# Design review: a minibinder against a rickettsial acyltransferase

A tyrosine stands out from one helix of this target, near the start of a long strip of isoleucine, leucine and valine bordered by charged residues. The target is acyl-[acyl-carrier-protein]--UDP-N-acetylglucosamine O-acyltransferase from the spotted fever group, possibly a single domain of it, and the binder is a helical minibinder of 82 residues. All structures and binding outcomes here are computer predictions, not measurements.

Target sequence: MYIEPDLLSKIIKSVKESAKYEKDYYNTRITELNKELISVKNSLDKLRSKLLEGIFTNEEYEEDKYKLTTRRDKVM

Starting binder: SRRRRLRRRAIRLFAAYDATDAQFQASVRRLSSIERRIEEADGEDRERLEARASRVRRRIIALIARLLSISRRIERTVAASN

Predicted starting complex, target first:
């Protein structure tokens, strides 16, 4: 069974255009989400720094450090 | 204590974010490699590569969604620890 060459060409073109549309859709979506992700990363960098600062200066951290030092000394 | 527990949770969430980000970055590099091969391919080879690229694009979107979800959990956990 043959598909006429001209009809086959039109079918192939339609399939390629459909695939291009899907590619463009996903690429656009990735670009949009990546912009949001960059902003989030900057926000998280600030939170990471705040967390580390709180770990070293927090009263509870100093208590934990004391417990670890005391446990070591007791073993030794 | 509640503060110490929340801090440890935030640290674990940052580790999960970083691991997911590594998967995301690797997927982006993979997509770039596939797209370069597509530029030089035709016929069935090109169609196979395009299908692979499509699957990687969907994975990238899923990974970004996971990153955004983890980031919201981090923000809530850090806010609760103050």
């Amino acid at each position: 069974m043959y598909i006429e060459p001209d009809l086959l060409s039109k079918i192939i073109k339609s399939v390629k255009e459909s695939a291009k549309y899907e590619k463009d859709y996903y690429n656009t979506r990735i670009t949009e989400l990546n912009k949001e992700l960059i902003s989030v990363k900057n926000s998280l960098d600030k939170l990471r720094s705040k967390l580390l600062e709180g770990i070293f200066t927090n009263e509870e951290y100093e208590e934990d450090k004391y417990k670890l030092t005391t446990r070591r000394d007791k073993v030794m | 204590s509640r503060r110490r527990r929340l801090r440890r949770r935030a640290i674990r969430l940052f580790a999960a974010y970083d691991a997911t980000d590594a998967q995301f970055q690797a997927s982006v590099r993979r997509l770039s490699s596939i797209e370069r091969r597509i530029e030089e391919a035709d016929g069935e080879d090109r169609e196979r590569l395009e299908a692979r690229a499509s699957r990687v694009r969907r994975r990238i979107i899923a990974l970004i969604a996971r990153l955004l979800s983890i980031s919201r959990r981090i923000e809530r956990t850090v806010a609760a620890s103050n």

Names such as Y26 always denote target residues, while binder residues are given by position. Each step modifies the parent sequence, the best design so far, and is compared with it. Substitutions carry forward only where stated.

## Both helices along the hydrophobic strip

Step 1 changes R to H at position 7, which rests against L51, and F to S at position 24, which meets L37. Predicted affinity is essentially unchanged. Histidine keeps the L51 contact, serine leaves the target, and position 54 gains a hydrogen bond to E22. The phenylalanine appears dispensable.

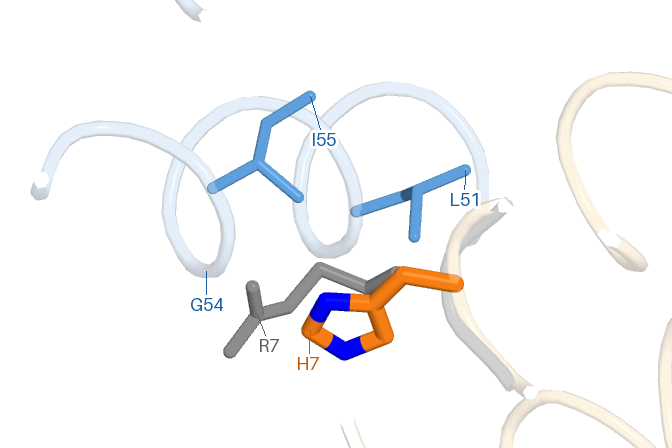
R to H at position 7 near L51 and I55, with the old side chain overlaid in gray, the new one in orange and target residues in blue. Each close-up shows one of several predicted models, with close polar atoms joined by dashes; the text goes by what most predictions agree on, which may be fewer bonds.

Step 2 substitutes R to K at position 57 and E to L at position 75. The arginine lies across K23, Y26 and I30 and hydrogen-bonds to N27, while the glutamate touches L47. The pair is computed to be unfavorable. Lysine loses K23, leucine only grazes L47, and position 7 shifts from L51 toward E60 and D64. Thinner packing at either site could be responsible.

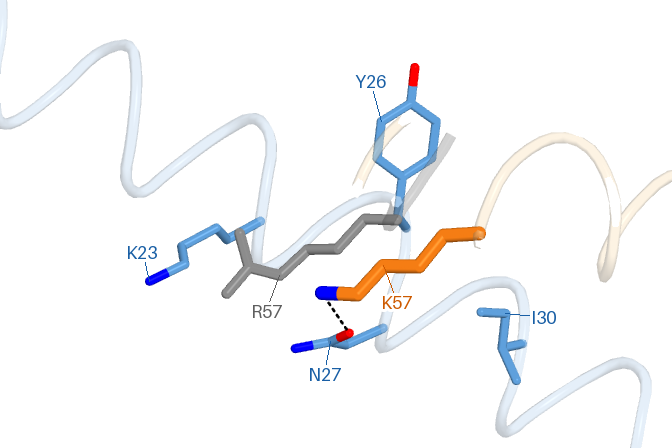
R to K at position 57, with K23, Y26, N27 and I30.

Step 3 makes I to K at position 61, nestled among Y26, R29, I30 and L33, and L to V at position 67, against L37. The modelled interface deteriorates sharply, and the binder can no longer be placed reliably. A positive charge in a greasy patch beside R29 is a plausible cause, though the shorter valine may contribute.

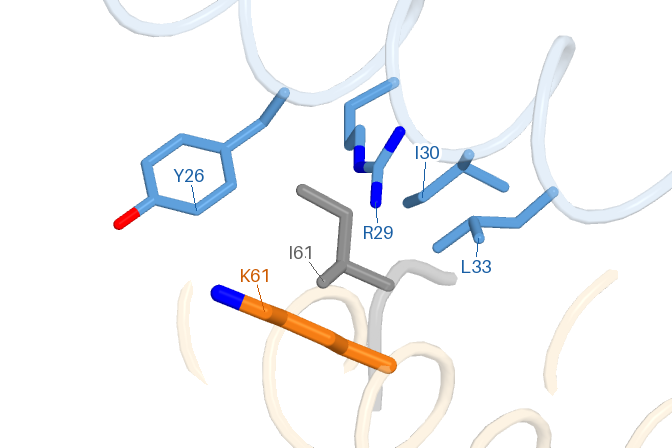
I to K at position 61, with Y26, R29, I30 and L33.

Step 4 combines R to Q at position 4, which brushes E60 and D64, with I to E at position 74, which sits on L44. It comes out far behind in the prediction, with no dependable binding arrangement. The likelier culprit is glutamate, since a carboxylate pressed against leucine gives up water without gaining a partner.

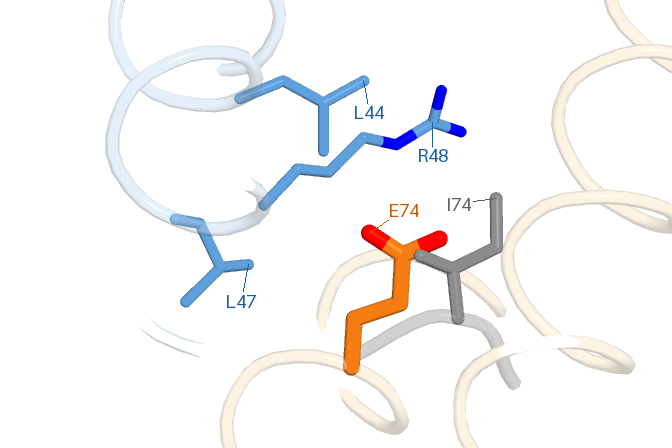
I to E at position 74, with L44, L47 and R48.

Step 5 changes R to K at position 4, loosely beside E60 and D64, and R to E at position 57, where arginine bonds to N27 close to the like-charged K23. This is expected to reduce affinity. Lysine skims E60, glutamate retains only I30, and position 64 loses L37. Arginine's reach and hydrogen bonding at position 57 seem to outweigh any repulsion from K23.

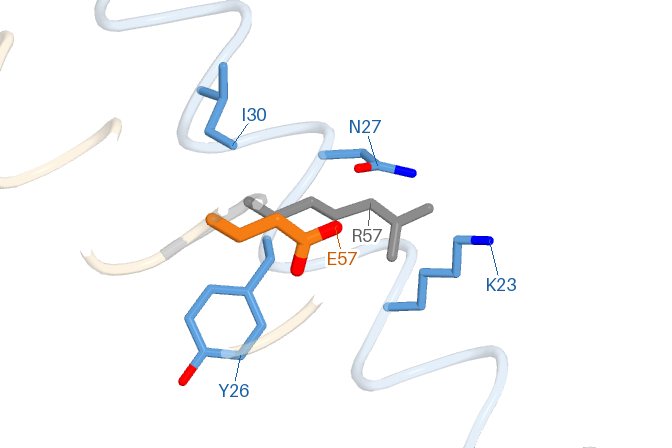
R to E at position 57, with K23, Y26, N27 and I30.

## The surface from K41 to I55

Step 6 introduces R to I at position 7, next to L51, and Y to F at position 17, next to L44. The modelled interface improves, and this becomes the parent sequence. Isoleucine spans L51 and I55, phenylalanine contacts K41 as well as L44, and the aspartate at position 21 gains a salt bridge to K41. Both substitutions plausibly suit the nonpolar surface, but their contributions cannot be separated.

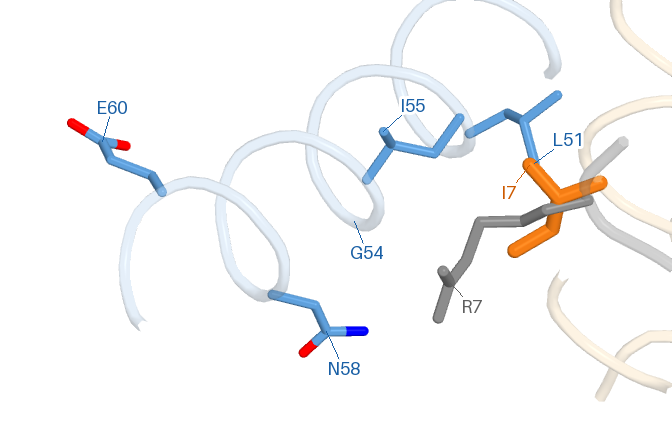
R to I at position 7, with L51, I55 and E60.

Step 7 pairs Q to E at position 25, just within reach of K41, with I to V at position 74, on L44. The prediction stays about level. Glutamate forms a salt bridge with K41, perhaps too exposed to add much. Valine still covers L44, suggesting that a smaller nonpolar residue suffices.

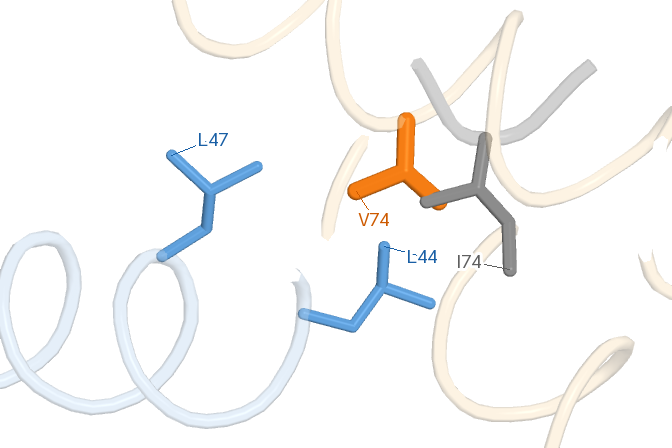
I to V at position 74, with L44 and L47.

## The patch around Y26

Step 8 substitutes R to N at position 57 and I to E at position 61, whose side chains together cover K23, Y26, N27, R29, I30 and L33. The result is computed to be strongly unfavorable. Both new residues pack only against Y26, and position 58 loses Y26 and E22. Glutamate does pair with R29, but that apparently cannot replace the cover over I30 and L33.

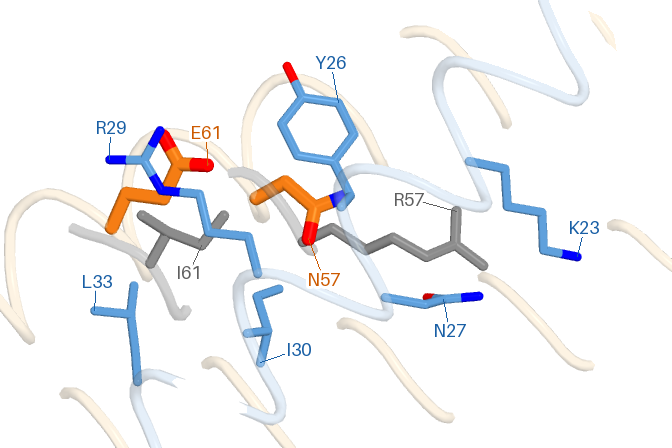
I to E at position 61 and R to N at position 57, with Y26, N27, R29, I30 and L33.

Step 9 makes F to N at position 24, against L37, and S to N at position 54, in faint contact with E22. The pair is expected to enhance affinity, and both enter the parent sequence. Position 24 now only grazes L37, and position 58 loses its salt bridge to E22. The asparagine at position 54 hydrogen-bonds to E22 and the A19 backbone and leans on Y26, making it the likelier source of the gain.

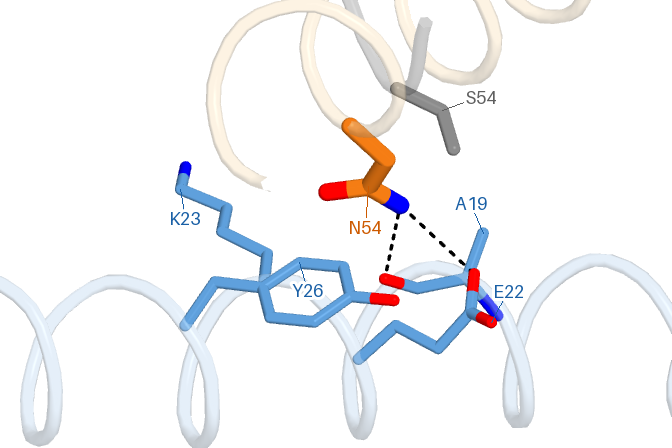
S to N at position 54, with A19, E22, K23 and Y26.

## The leucine strip and the acidic edge

Step 10 changes A to V at position 10, which skirts L51, and F to I at position 14, which contacts L44, L47, R48, L51 and L68. Computed affinity hardly moves. Valine makes only glancing contacts and isoleucine keeps just L44, but positions 17 and 71 pick up V40, which may compensate.

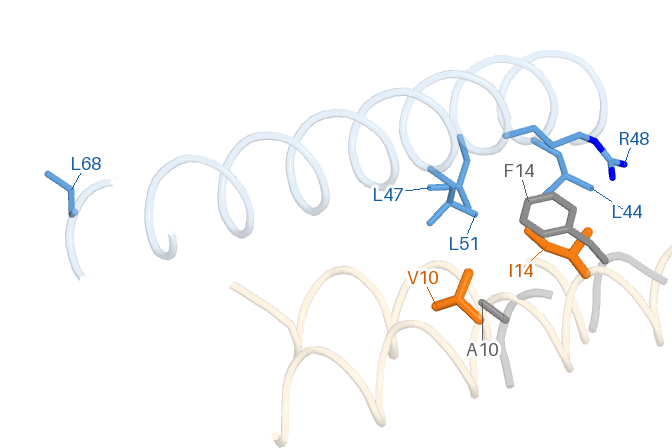
F to I at position 14 and A to V at position 10, with L44, L47, R48, L51 and L68.

Step 11 tries I to A at position 60, on I30, and L to W at position 67, on L37. The design falls far behind in the prediction. Alanine scarcely reaches I30, tryptophan meets L37 and K41, and position 64 loses L37. A gap at one site, crowding at the other, or both could explain it.

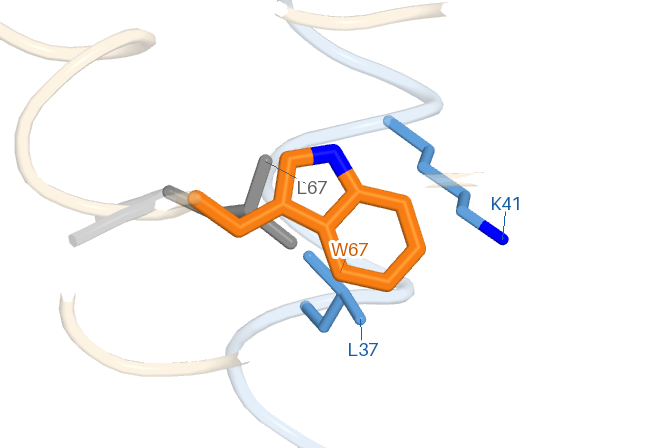
L to W at position 67, with L37 and K41.

Step 12 makes R to K at position 4, which by now bonds to E60 and Y61, and V to F at position 78, against L47. The pair is computed to be neutral. Lysine has no lasting contact, while phenylalanine extends to L51. Either the loss and gain cancel, or neither matters much.

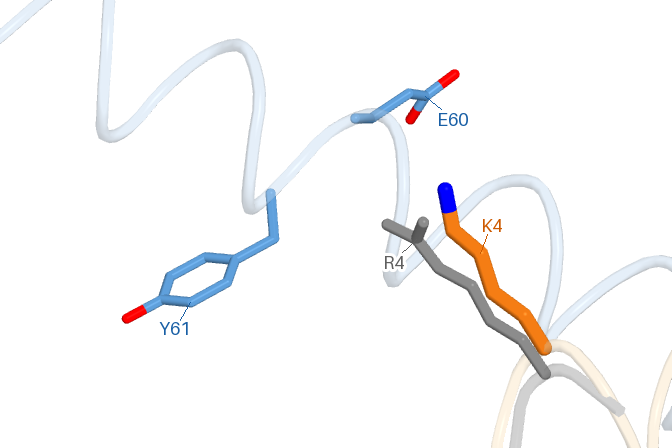
R to K at position 4, with E60 and Y61.

Step 13 substitutes I to F at position 11, which lies against D64, K67 and L68, and I to L at position 60, on I30. No clear change in affinity is expected. Phenylalanine moves to L51, L52 and I55 while position 4 loses E60 and Y61, apparently an even trade. Leucine preserves the I30 contact.

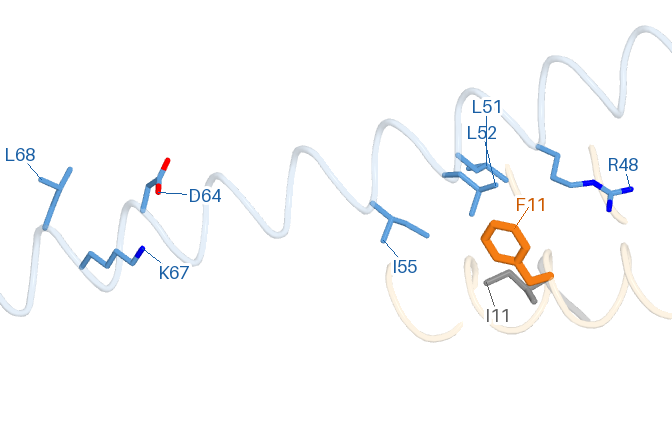
I to F at position 11, with L51, L52, I55, D64, K67 and L68.

Step 14 combines R to K at position 8, salt-bridged to D64, with I to W at position 64, between L33 and L37. The modelled interface deteriorates severely. Lysine lets go of D64. Tryptophan adds I30 and N34, but position 68 loses L37 and position 78 loses L47, suggesting that the large ring levers the helix away from the strip.

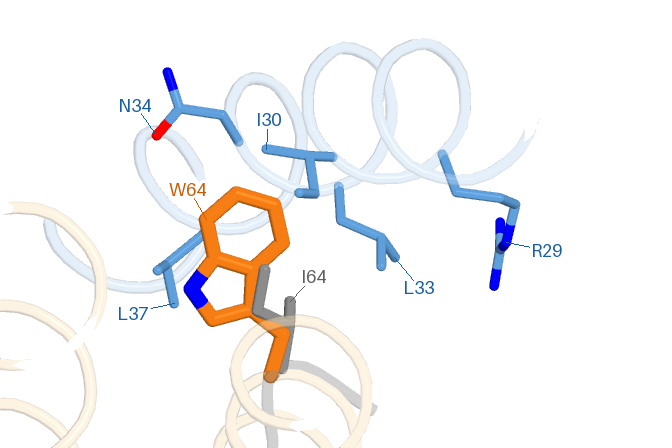
I to W at position 64, with I30, L33, N34 and L37.

## The second helix, from K16 to L37

Step 15 changes R to L at position 58, beside Y26, and I to Y at position 61, among Y26, R29, I30 and L33. It comes out roughly even in the prediction. Leucine keeps Y26, and tyrosine keeps R29 and L33. An uncharged ring presumably supplies nonpolar cover that lysine and glutamate cannot.

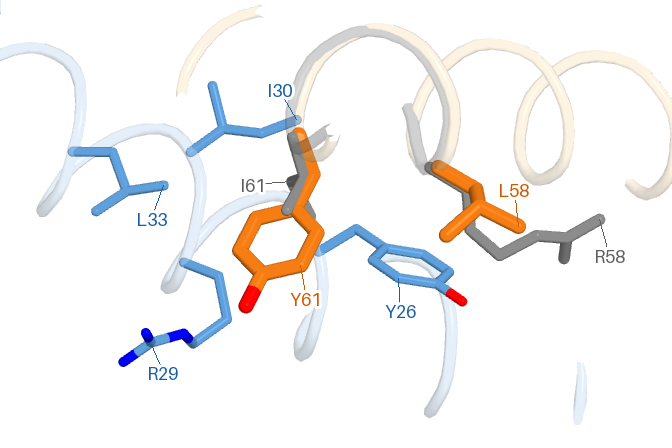
I to Y at position 61 and R to L at position 58, with Y26, R29, I30 and L33.

Step 16 introduces R to D at position 8, the partner of D64, and E to V at position 47, against K16. Modelled affinity holds steady. Valine stays on K16, while the salt bridges from positions 4 and 8 disappear. That tolerance points to tryptophan as the probable problem in step 14.

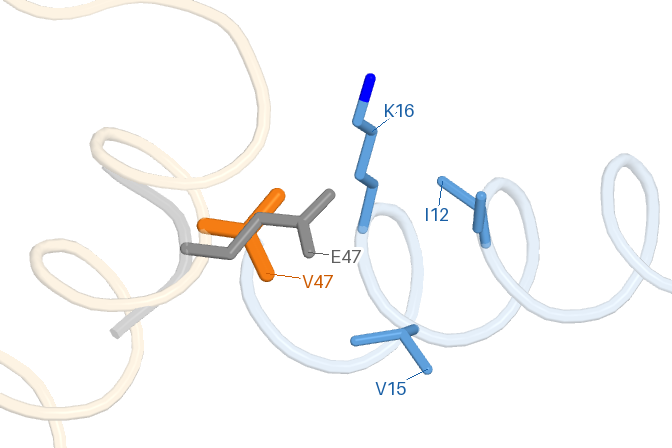
E to V at position 47, with I12, V15 and K16.

Step 17 makes I to V at position 7, on L51 and I55, and I to V at position 64, on L33 and L37. The computed effect is negligible. Both valines keep those partners, although position 78 loses L47. Slightly smaller branched side chains seem adequate at both sites.

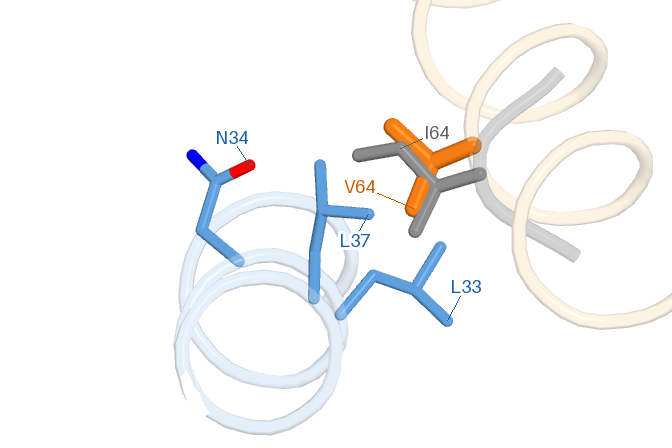
I to V at position 64, with L33, N34 and L37.

## The first helix, from L44 to L68

Step 18 pairs R to I at position 8, bridged to D64, with I to Q at position 11, against D64, K67 and L68. The prediction shows little difference. Isoleucine finds no stable partner, glutamine turns to I55, and positions 4 and 78 lose contacts. The contacts do not explain why these losses cost so little.

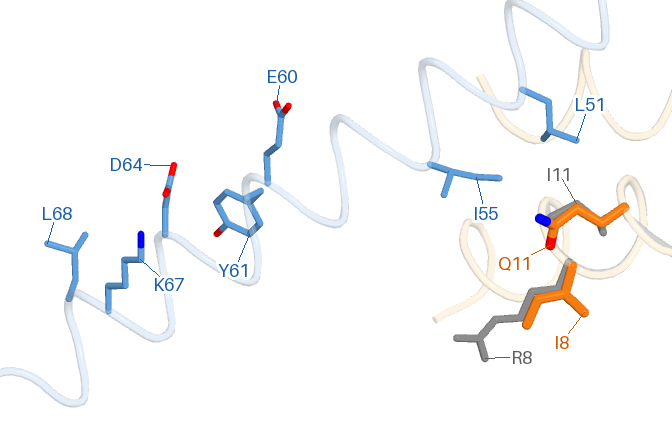
I to Q at position 11 and R to I at position 8, with I55, D64, K67 and L68.

Step 19 substitutes F to L at position 14, amid L44, L47, R48, L51 and L68, and E to D at position 75, lightly touching S43 and L47. Expected affinity is about the same. Leucine retains L44 and R48, and aspartate loses touch with the target. As in step 10, positions 17 and 71 gain V40, possibly offsetting the missing ring.

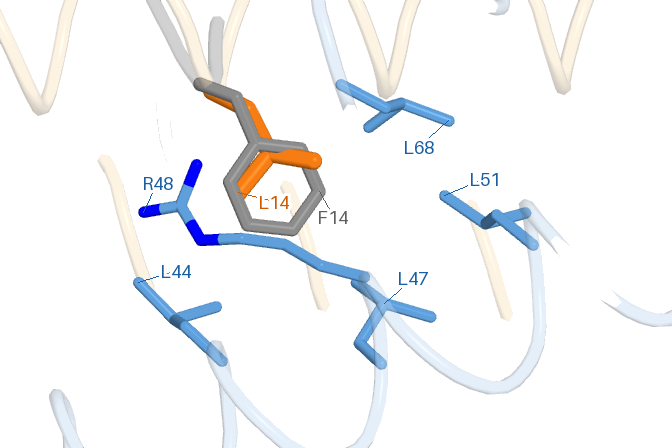
F to L at position 14, with L44, L47, R48, L51 and L68.

## The interface as a whole

The best design comes from step 9 and is far ahead of the starting binder in the prediction. It carries R to I at position 7, Y to F at position 17, F to N at position 24 and S to N at position 54.

Final binder: SRRRRLIRRAIRLFAAFDATDAQNQASVRRLSSIERRIEEADGEDRERLEARANRVRRRIIALIARLLSISRRIERTVAASN

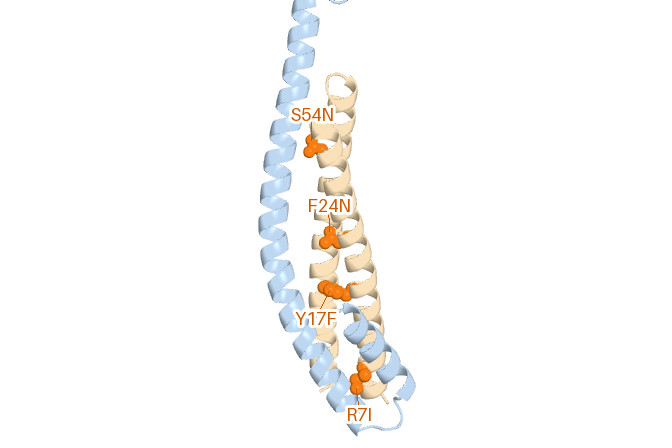
The final complex, with the target in pale blue, the binder in pale orange and side chains that differ from the start as orange spheres.

The predictions favor moderately sized nonpolar residues at positions 60, 61, 64, 67 and 74, following the target's strip from Y26 to L44. Every large setback alters this row, though always within a pair of substitutions. Leucine at position 60, tyrosine at 61 and valine at 64 or 74 are tolerated.

Around Y26, they favor hydrogen-bonding side chains: arginine at position 57 for N27, and asparagine at 54 for E22 and A19. On the first helix, they favor a branched aliphatic residue at position 7 together with phenylalanine at 17. Position 14 accepts smaller hydrophobic residues, and salt bridges from positions 4, 8 and 25 appear optional.

The predictions disfavor designs with a charge at position 61, glutamate at 74, a replacement for the arginine at 57, tryptophan at 64, or tryptophan at 67 combined with alanine at 60.